# Antibody loop changes at the surface of a gp18 domain protein

Target, a cyanophage baseplate Pam3 plug gp18 domain-containing protein from Hyphomicrobiales: MSSYEIPIIDVPYQRLKTFLNGVDVALSLNWNDWLGRWSLDVEIDDETRVAGLRLVPGTDLVAGFNLGIGRLVLVDWAGRGGNPGRADLPSGTFRLISMA

Starting antibody Fv: VH: QVQLVESGGGVVRPGRSLRLSCAASGFTFSNYRMNWVRQAPGKGLEWVAYIRDDGRRKYYRDSVKGRFTISRDDSKNTLYLQMNSLRTEDTAVYYCARQNQVYGYNNTYYDILDVWGLGTTVTVSS VL: DIVMTQSPLSLSVTPGEPASISCRSSQSLISSNGKYELDWYLQKPGHSPQLLIYLLSNRFSGVPDRFSGSGSGTEYTLKISRVEAEDVGVYYCMQTFLRPYTFGQGTKLEIK

A model of the two together, with the target as the first chain:
Amino acid sequence: MSSYEIPIIDVPYQRLKTFLNGVDVALSLNWNDWLGRWSLDVEIDDETRVAGLRLVPGTDLVAGFNLGIGRLVLVDWAGRGGNPGRADLPSGTFRLISMA
Amino acid sequence: QVQLVESGGGVVRPGRSLRLSCAASGFTFSNYRMNWVRQAPGKGLEWVAYIRDDGRRKYYRDSVKGRFTISRDDSKNTLYLQMNSLRTEDTAVYYCARQNQVYGYNNTYYDILDVWGLGTTVTVSS
Amino acid sequence: DIVMTQSPLSLSVTPGEPASISCRSSQSLISSNGKYELDWYLQKPGHSPQLLIYLLSNRFSGVPDRFSGSGSGTEYTLKISRVEAEDVGVYYCMQTFLRPYTFGQGTKLEIK
């Protein structure tokens, strides 16, 4: 059973096509200046299934949506506490981890 | 030899229908996503439609949505474009194009159009 | 929809001289894995388009090394270090970042 880190770069909107738990998925990460937070959109089979999911550490972000893509967990990698600010995902202070 | 050959083009009046075919050979057609791209006379390229390898997801440019239907028959290695309610602005050379995936690091992938057909000409005029 | 804008729309080049074609996107095409989903195609006179460069800078199979791609942000460039007669045609940039996929208007390259 494998896990891997979802790559994140230093831009406020980014998108990635990948396979999660054998499923064809597109993930979009968005920084909202007004709300001061990161959000996640999940597309499965070329359809948006979840939009505007707040990135908070500690739990499976997609739990309860029954998407069949395994778990997506935001990890407080540096042990800093709180929620990720604009720079905290690109820096790797918080990391998004896919696991079965 | 990887090849795509379109057929079914012709001259029709506005409001009529045509069905384009794209015959694939030299590769396992059922493993590939497919697209239609068109080129109006003297103009640039314009993406028209997409179909997933399993045939269960389709996407269209807005100007053809509701009038055109992309489909595939994997047993015949053939891609189709059913064009209904044709308009003069649909006049173009129509290409089929194979979509392939380039795999990146960390389980990621990217889409490219790596093989193009020869094109078939559709003329819609009164 | 992502708008792709090319410049120049027409280019005349003396054989053996370099050529440079620009493409601008209405939004960033960079994936979170650091790759730009920006491709270049050549359509030679009387032929269908052929893939030249994919993911900003990767040459497709059989493409001569005089072709190179580069860019950052929303600005992308195709360069030909020494133009040859066989390079004539119309060059298109294309994005596959979001559906619908969109092309630039094309740049016609002619030999002077």

The site centred on the target strand from Y13 to F19, which formed backbone hydrogen bonds with CDR-H3, CDR-L1 and CDR-L3. A nearby target loop presented the nonpolar P7 and I9, while the acidic D24, D45, D46 and E47 faced antibody arginines. Antibody residues are marked heavy or light, and each chain is numbered sequentially. All structures and outcomes were computed, not measured.

## The acidic edge and the central strand

In trial 1, heavy R to N at position 57 was predicted to make a better binder than the start. The arginine had formed a salt bridge with target E47, whereas the asparagine lay against D45 and hydrogen-bonded to D46, as heavy Y50 and R52 lost some contacts there. A short amide may have fitted this loop better, and it was carried forward.

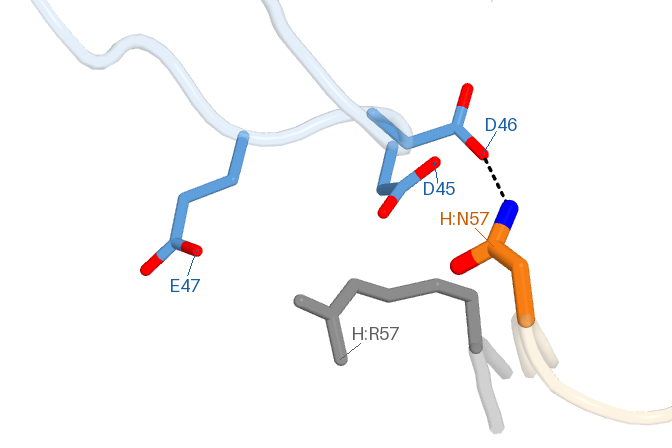
Heavy R to N at position 57, with the old side chain gray, the new one orange, and target D45, D46 and E47 blue. Here and below, any dashes link polar atoms that lie close in one sampled model; the description keeps to bonds found in a majority of the models.

The trial 2 variant, light S to G at position 32, showed about the same predicted binding as the best design so far and was set aside. Contacts with target P7, Q14 and L16 disappeared, but the backbone hydrogen bond with R15 survived, suggesting that the side chain was dispensable.

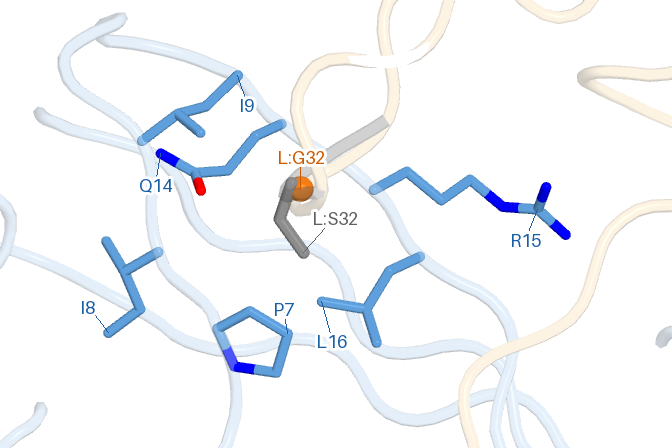
Light S to G at position 32, with target P7, Q14, R15 and L16.

With heavy Y to H at position 109 and light F to E at position 97, in trial 3, predicted binding suffered. Histidine preserved the tyrosine's contacts, but glutamate lost the ring's packing against target Y13 and R15. Either change could have been responsible.

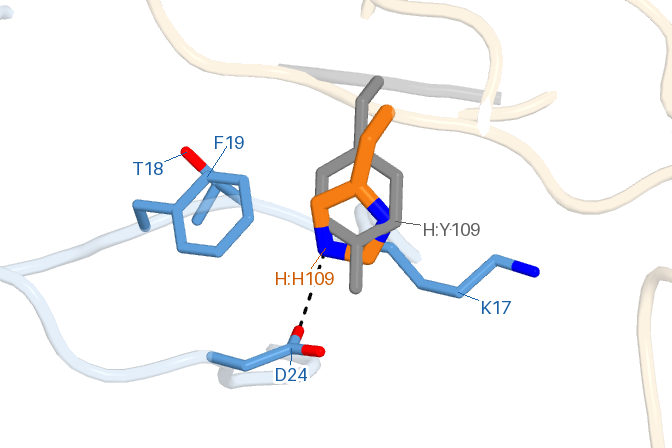
Heavy Y to H at position 109, with target K17, T18, F19 and D24.

For trial 4, heavy N to L at position 107 with light F to Y at position 97, the modelled interface bound much as before. Leucine kept the contact with target Y4 and the main-chain bonds to T18 and F19, while tyrosine still met R15 but no longer Y13. Neither change was retained.

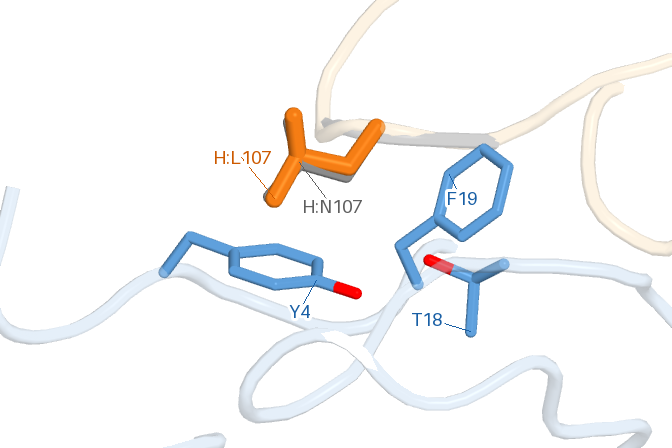
Heavy N to L at position 107, with target Y4, T18 and F19.

After heavy Y to F at position 103, in trial 5, the antibody was expected to bind about as well as before. Both rings only grazed target F19, so the hydroxyl probably contributed little. The tyrosine stayed.

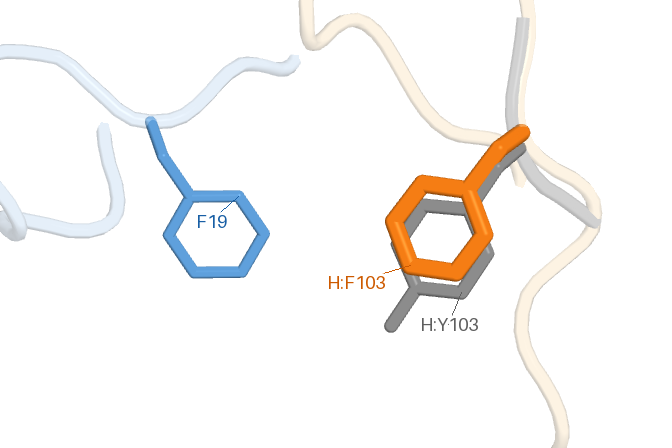
Heavy Y to F at position 103, with target F19.

Once trial 6 introduced heavy Y to K at position 109 and light S to Y at position 32, the predicted interaction weakened greatly. Both original residues had lain along the central strand, but the variant could not be placed reliably, leaving no new contacts to interpret.

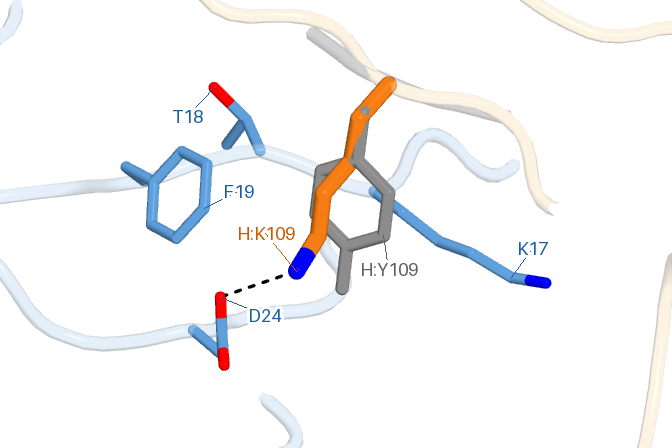
Heavy Y to K at position 109, with target K17, T18, F19 and D24.

## Around the target's P7 loop

In trial 7, light N to F at position 33 was predicted to leave a poorer binder. The asparagine had rested against target P7, whereas the phenylalanine merely brushed I9, and nearby contacts with Q14 and L16 were lost. The ring was perhaps too large to settle beside the proline.

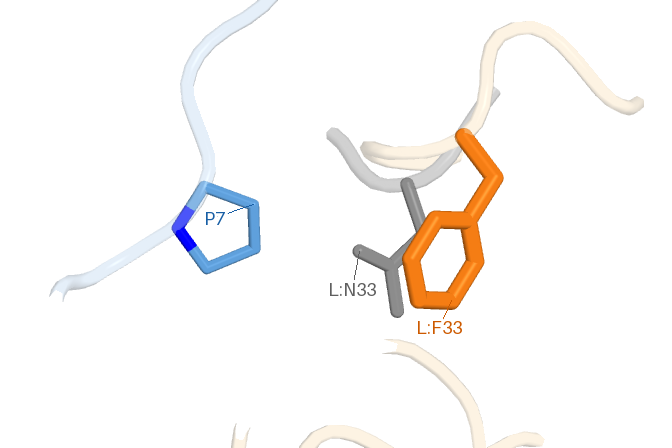
Light N to F at position 33, with target P7.

The trial 8 variant, light N to D at position 33, showed better predicted binding and became the best design so far. Aspartate, similar in size but negatively charged, kept the contact with target P7, while heavy D111 lost its salt bridge to target K17. These contacts did not explain the gain.

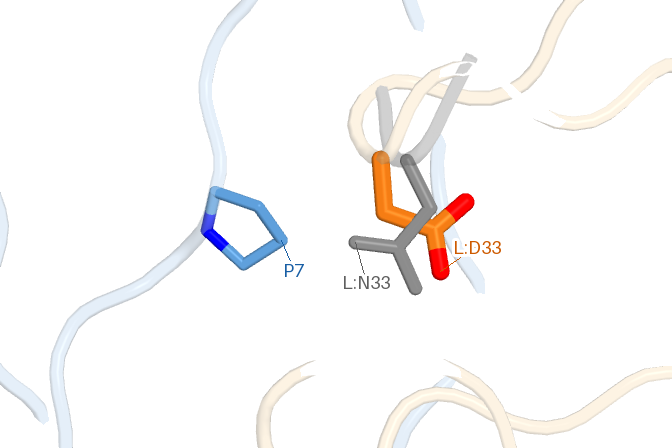
Light N to D at position 33, with target P7.

With heavy T to V at position 108 and light S to G at position 32, in trial 9, predicted binding improved, and both were kept. Valine met target P7 and L16 as threonine had, but offered these nonpolar residues a methyl in place of a hydroxyl. Glycine again kept only the backbone bond with target R15. Its neutrality in trial 2, albeit in an earlier design, made valine the likelier contributor.

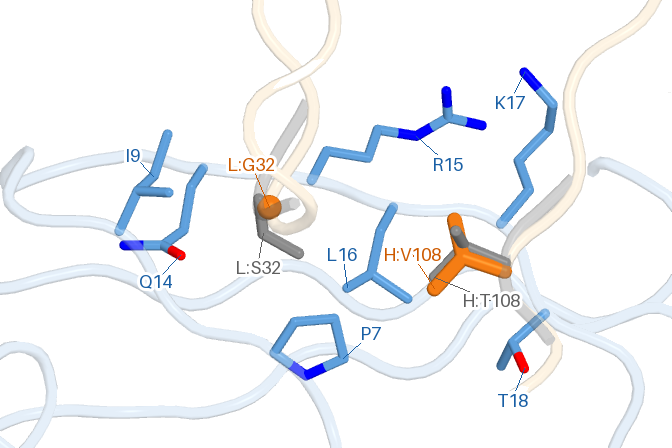
Heavy T to V at position 108 and light S to G at position 32, with target P7, R15 and L16.

For trial 10, light S to P at position 31, the modelled interface bound far worse. Serine had only skimmed target I9, R15 and L16. Proline settled against I9, but light I30 lost its own contact there, suggesting that the constrained backbone distorted CDR-L1.

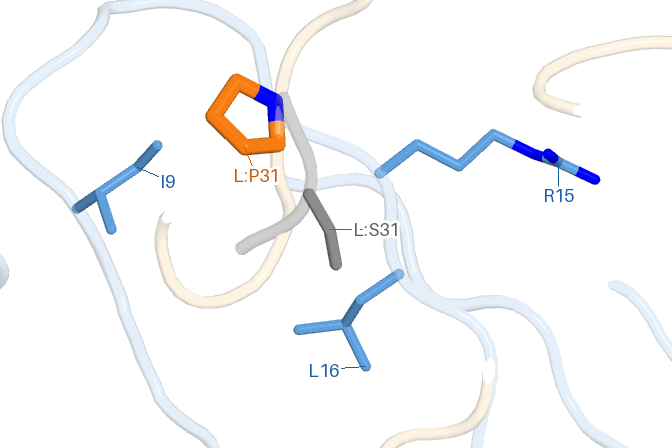
Light S to P at position 31, with target I9, R15 and L16.

Trial 11 combined heavy R to S at position 33 with light S to Y at position 31, and the antibody ended up with weaker predicted binding. Tyrosine gained packing along target R15, L16 and K17, but heavy positions 33 and 52 both lost salt bridges to target D24. That loss may have outweighed the added contact, although the changes were not separated.

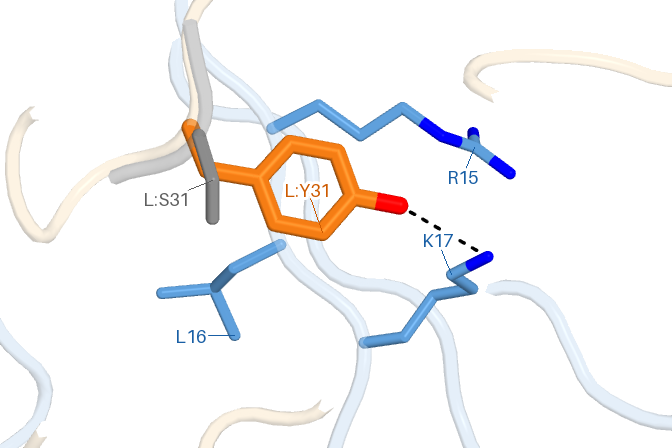
Light S to Y at position 31, with target R15, L16 and K17.

Once trial 12 introduced heavy Q to I at position 101 and light G to W at position 34, the predicted interaction strengthened. Isoleucine just reached target F19, where glutamine had made no steady contact, and tryptophan covered I9 and D10, where glycine had only grazed I9. Burial of that loop surface was a plausible cause, but neither change was tested alone. Both were carried forward.

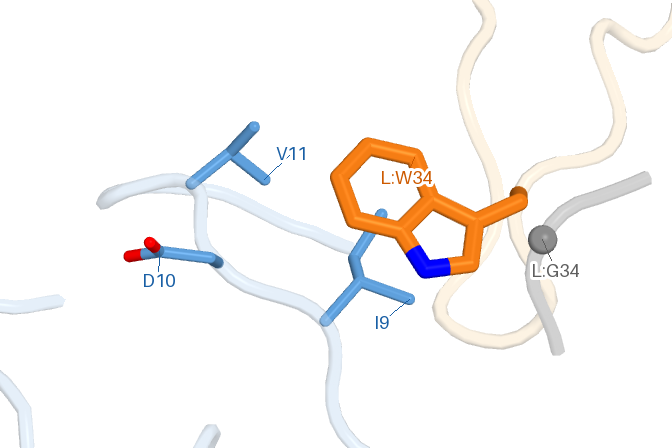
Light G to W at position 34, with target I9, D10 and V11.

## Side chains flanking the central strand

Against the best design so far, heavy Y to H at position 109 was predicted in trial 13 to give a poorer binder. Histidine retained the hydrogen bonds to target K17 and D24 but no longer packed against D24. The larger tyrosine ring probably filled this site more completely.

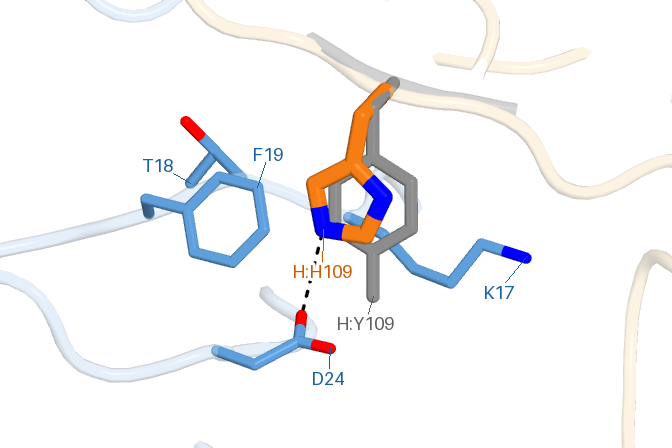
Heavy Y to H at position 109, with target K17, T18, F19 and D24.

The trial 14 variant, with heavy Y to N at position 59 and heavy V to T at position 108, showed poorer predicted binding. Asparagine largely gave up the tyrosine's contact with target D46, while threonine returned a hydroxyl to the vicinity of P7 and L16. Either could have accounted for the decline.

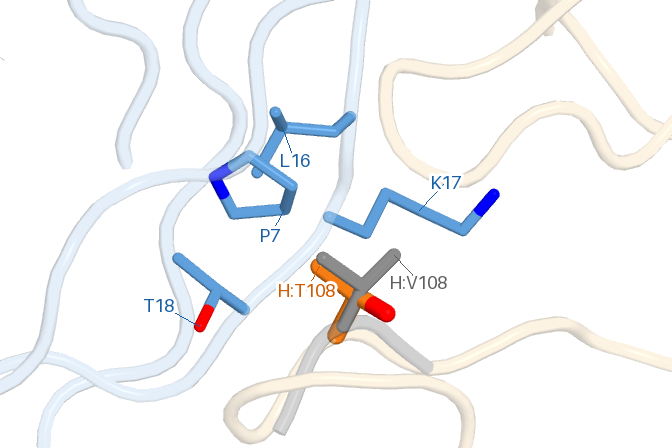
Heavy V to T at position 108, with target P7 and L16.

With light S to Q at position 31 and light R to N at position 99, in trial 15, predicted binding suffered severely. Glutamine lay against target L16 and bonded to the backbone of K17, where serine had bonded to that of R15. Asparagine forfeited the salt bridge to target D46, so both lost charge and added bulk were possible causes.

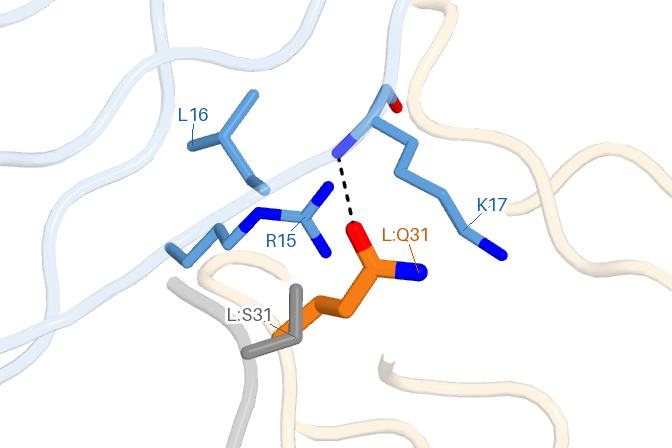
Light S to Q at position 31, with target R15, L16 and K17.

For trial 16, light F to G at position 97, the modelled interface bound worse. The backbone bond to target R15 persisted, but packing against Y13 and R15 vanished. The ring therefore appeared useful, although glycine may also have loosened the loop.

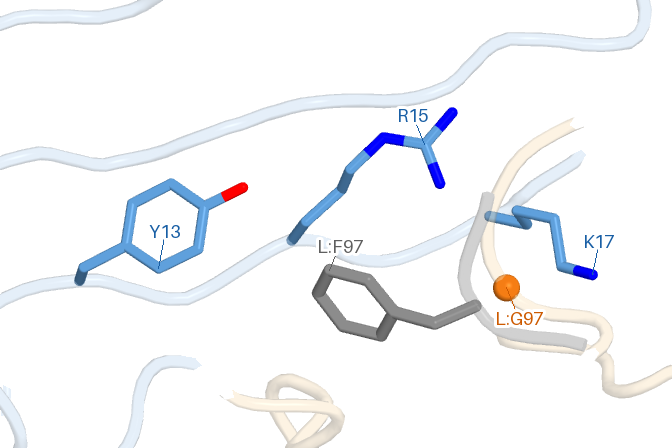
Light F to G at position 97, with target Y13, R15 and K17.

After heavy V to W at position 108, in trial 17, the antibody was expected to bind far worse. Tryptophan extended beyond target P7 and L16 to Y4, I6, K17 and T18. The wider contact probably reflected crowding in a space suited to valine.

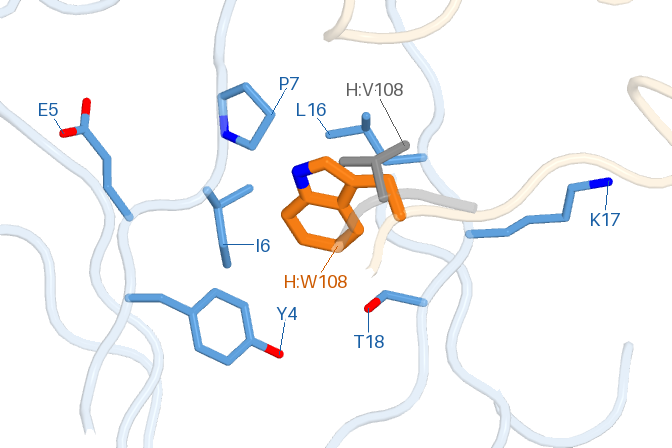
Heavy V to W at position 108, with target Y4, I6, P7, L16, K17 and T18.

Once trial 18 introduced heavy Y to V at position 105 and light G to I at position 32, the predicted interaction weakened sharply. Valine still met target P7, while isoleucine pressed against P7 and L16, which glycine had scarcely touched. Crowding at light 32 would fit trial 6 as well, but both trials included a second change.

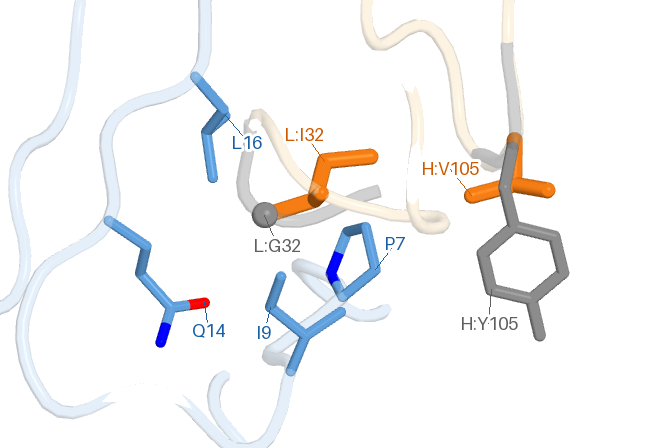
Heavy Y to V at position 105 and light G to I at position 32, with target P7 and L16.

## The interface as a whole

The best design overall came from trial 12 and carried heavy N57, I101 and V108 with light G32, D33 and W34. Its interface was modelled with confidence, and it was predicted to bind far better than the start.

Final sequence: VH: QVQLVESGGGVVRPGRSLRLSCAASGFTFSNYRMNWVRQAPGKGLEWVAYIRDDGRNKYYRDSVKGRFTISRDDSKNTLYLQMNSLRTEDTAVYYCARQNIVYGYNNVYYDILDVWGLGTTVTVSS VL: DIVMTQSPLSLSVTPGEPASISCRSSQSLISGDWKYELDWYLQKPGHSPQLLIYLLSNRFSGVPDRFSGSGSGTEYTLKISRVEAEDVGVYYCMQTFLRPYTFGQGTKLEIK

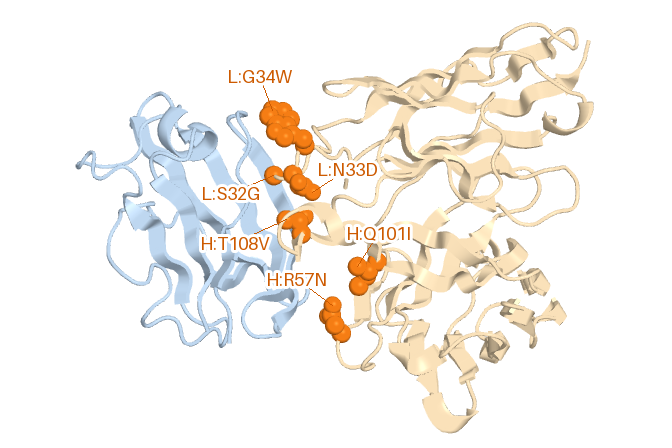
The final complex, with the target pale blue, the antibody pale orange and side chains that differ from the start as orange spheres.

The predictions favored a binder that hydrogen-bonded along the target's central strand and flanked it with well-fitted side chains: tyrosine at heavy 109, compact nonpolar valine at heavy 108 and an aromatic ring at light 97. Near target P7 and I9, they favored serine at light 31, glycine or serine at light 32 and aspartate at light 33, along with the pairing of light W34 and heavy I101.

Charge complementarity surrounded this core in the favored design. Heavy D111 and light E37 met target K17, while heavy R33, heavy R52 and light R99 met target D24, D45 and D46, respectively, with heavy N57 and Y59 also against the acidic loop.

The predictions disfavored large rings at heavy 108 or light 33, proline at light 31, histidine at heavy 109 and loss of the ring at light 97. Paired changes also argued, less firmly, against enlarging light 31 or 32 and against removing heavy R33 or light R99.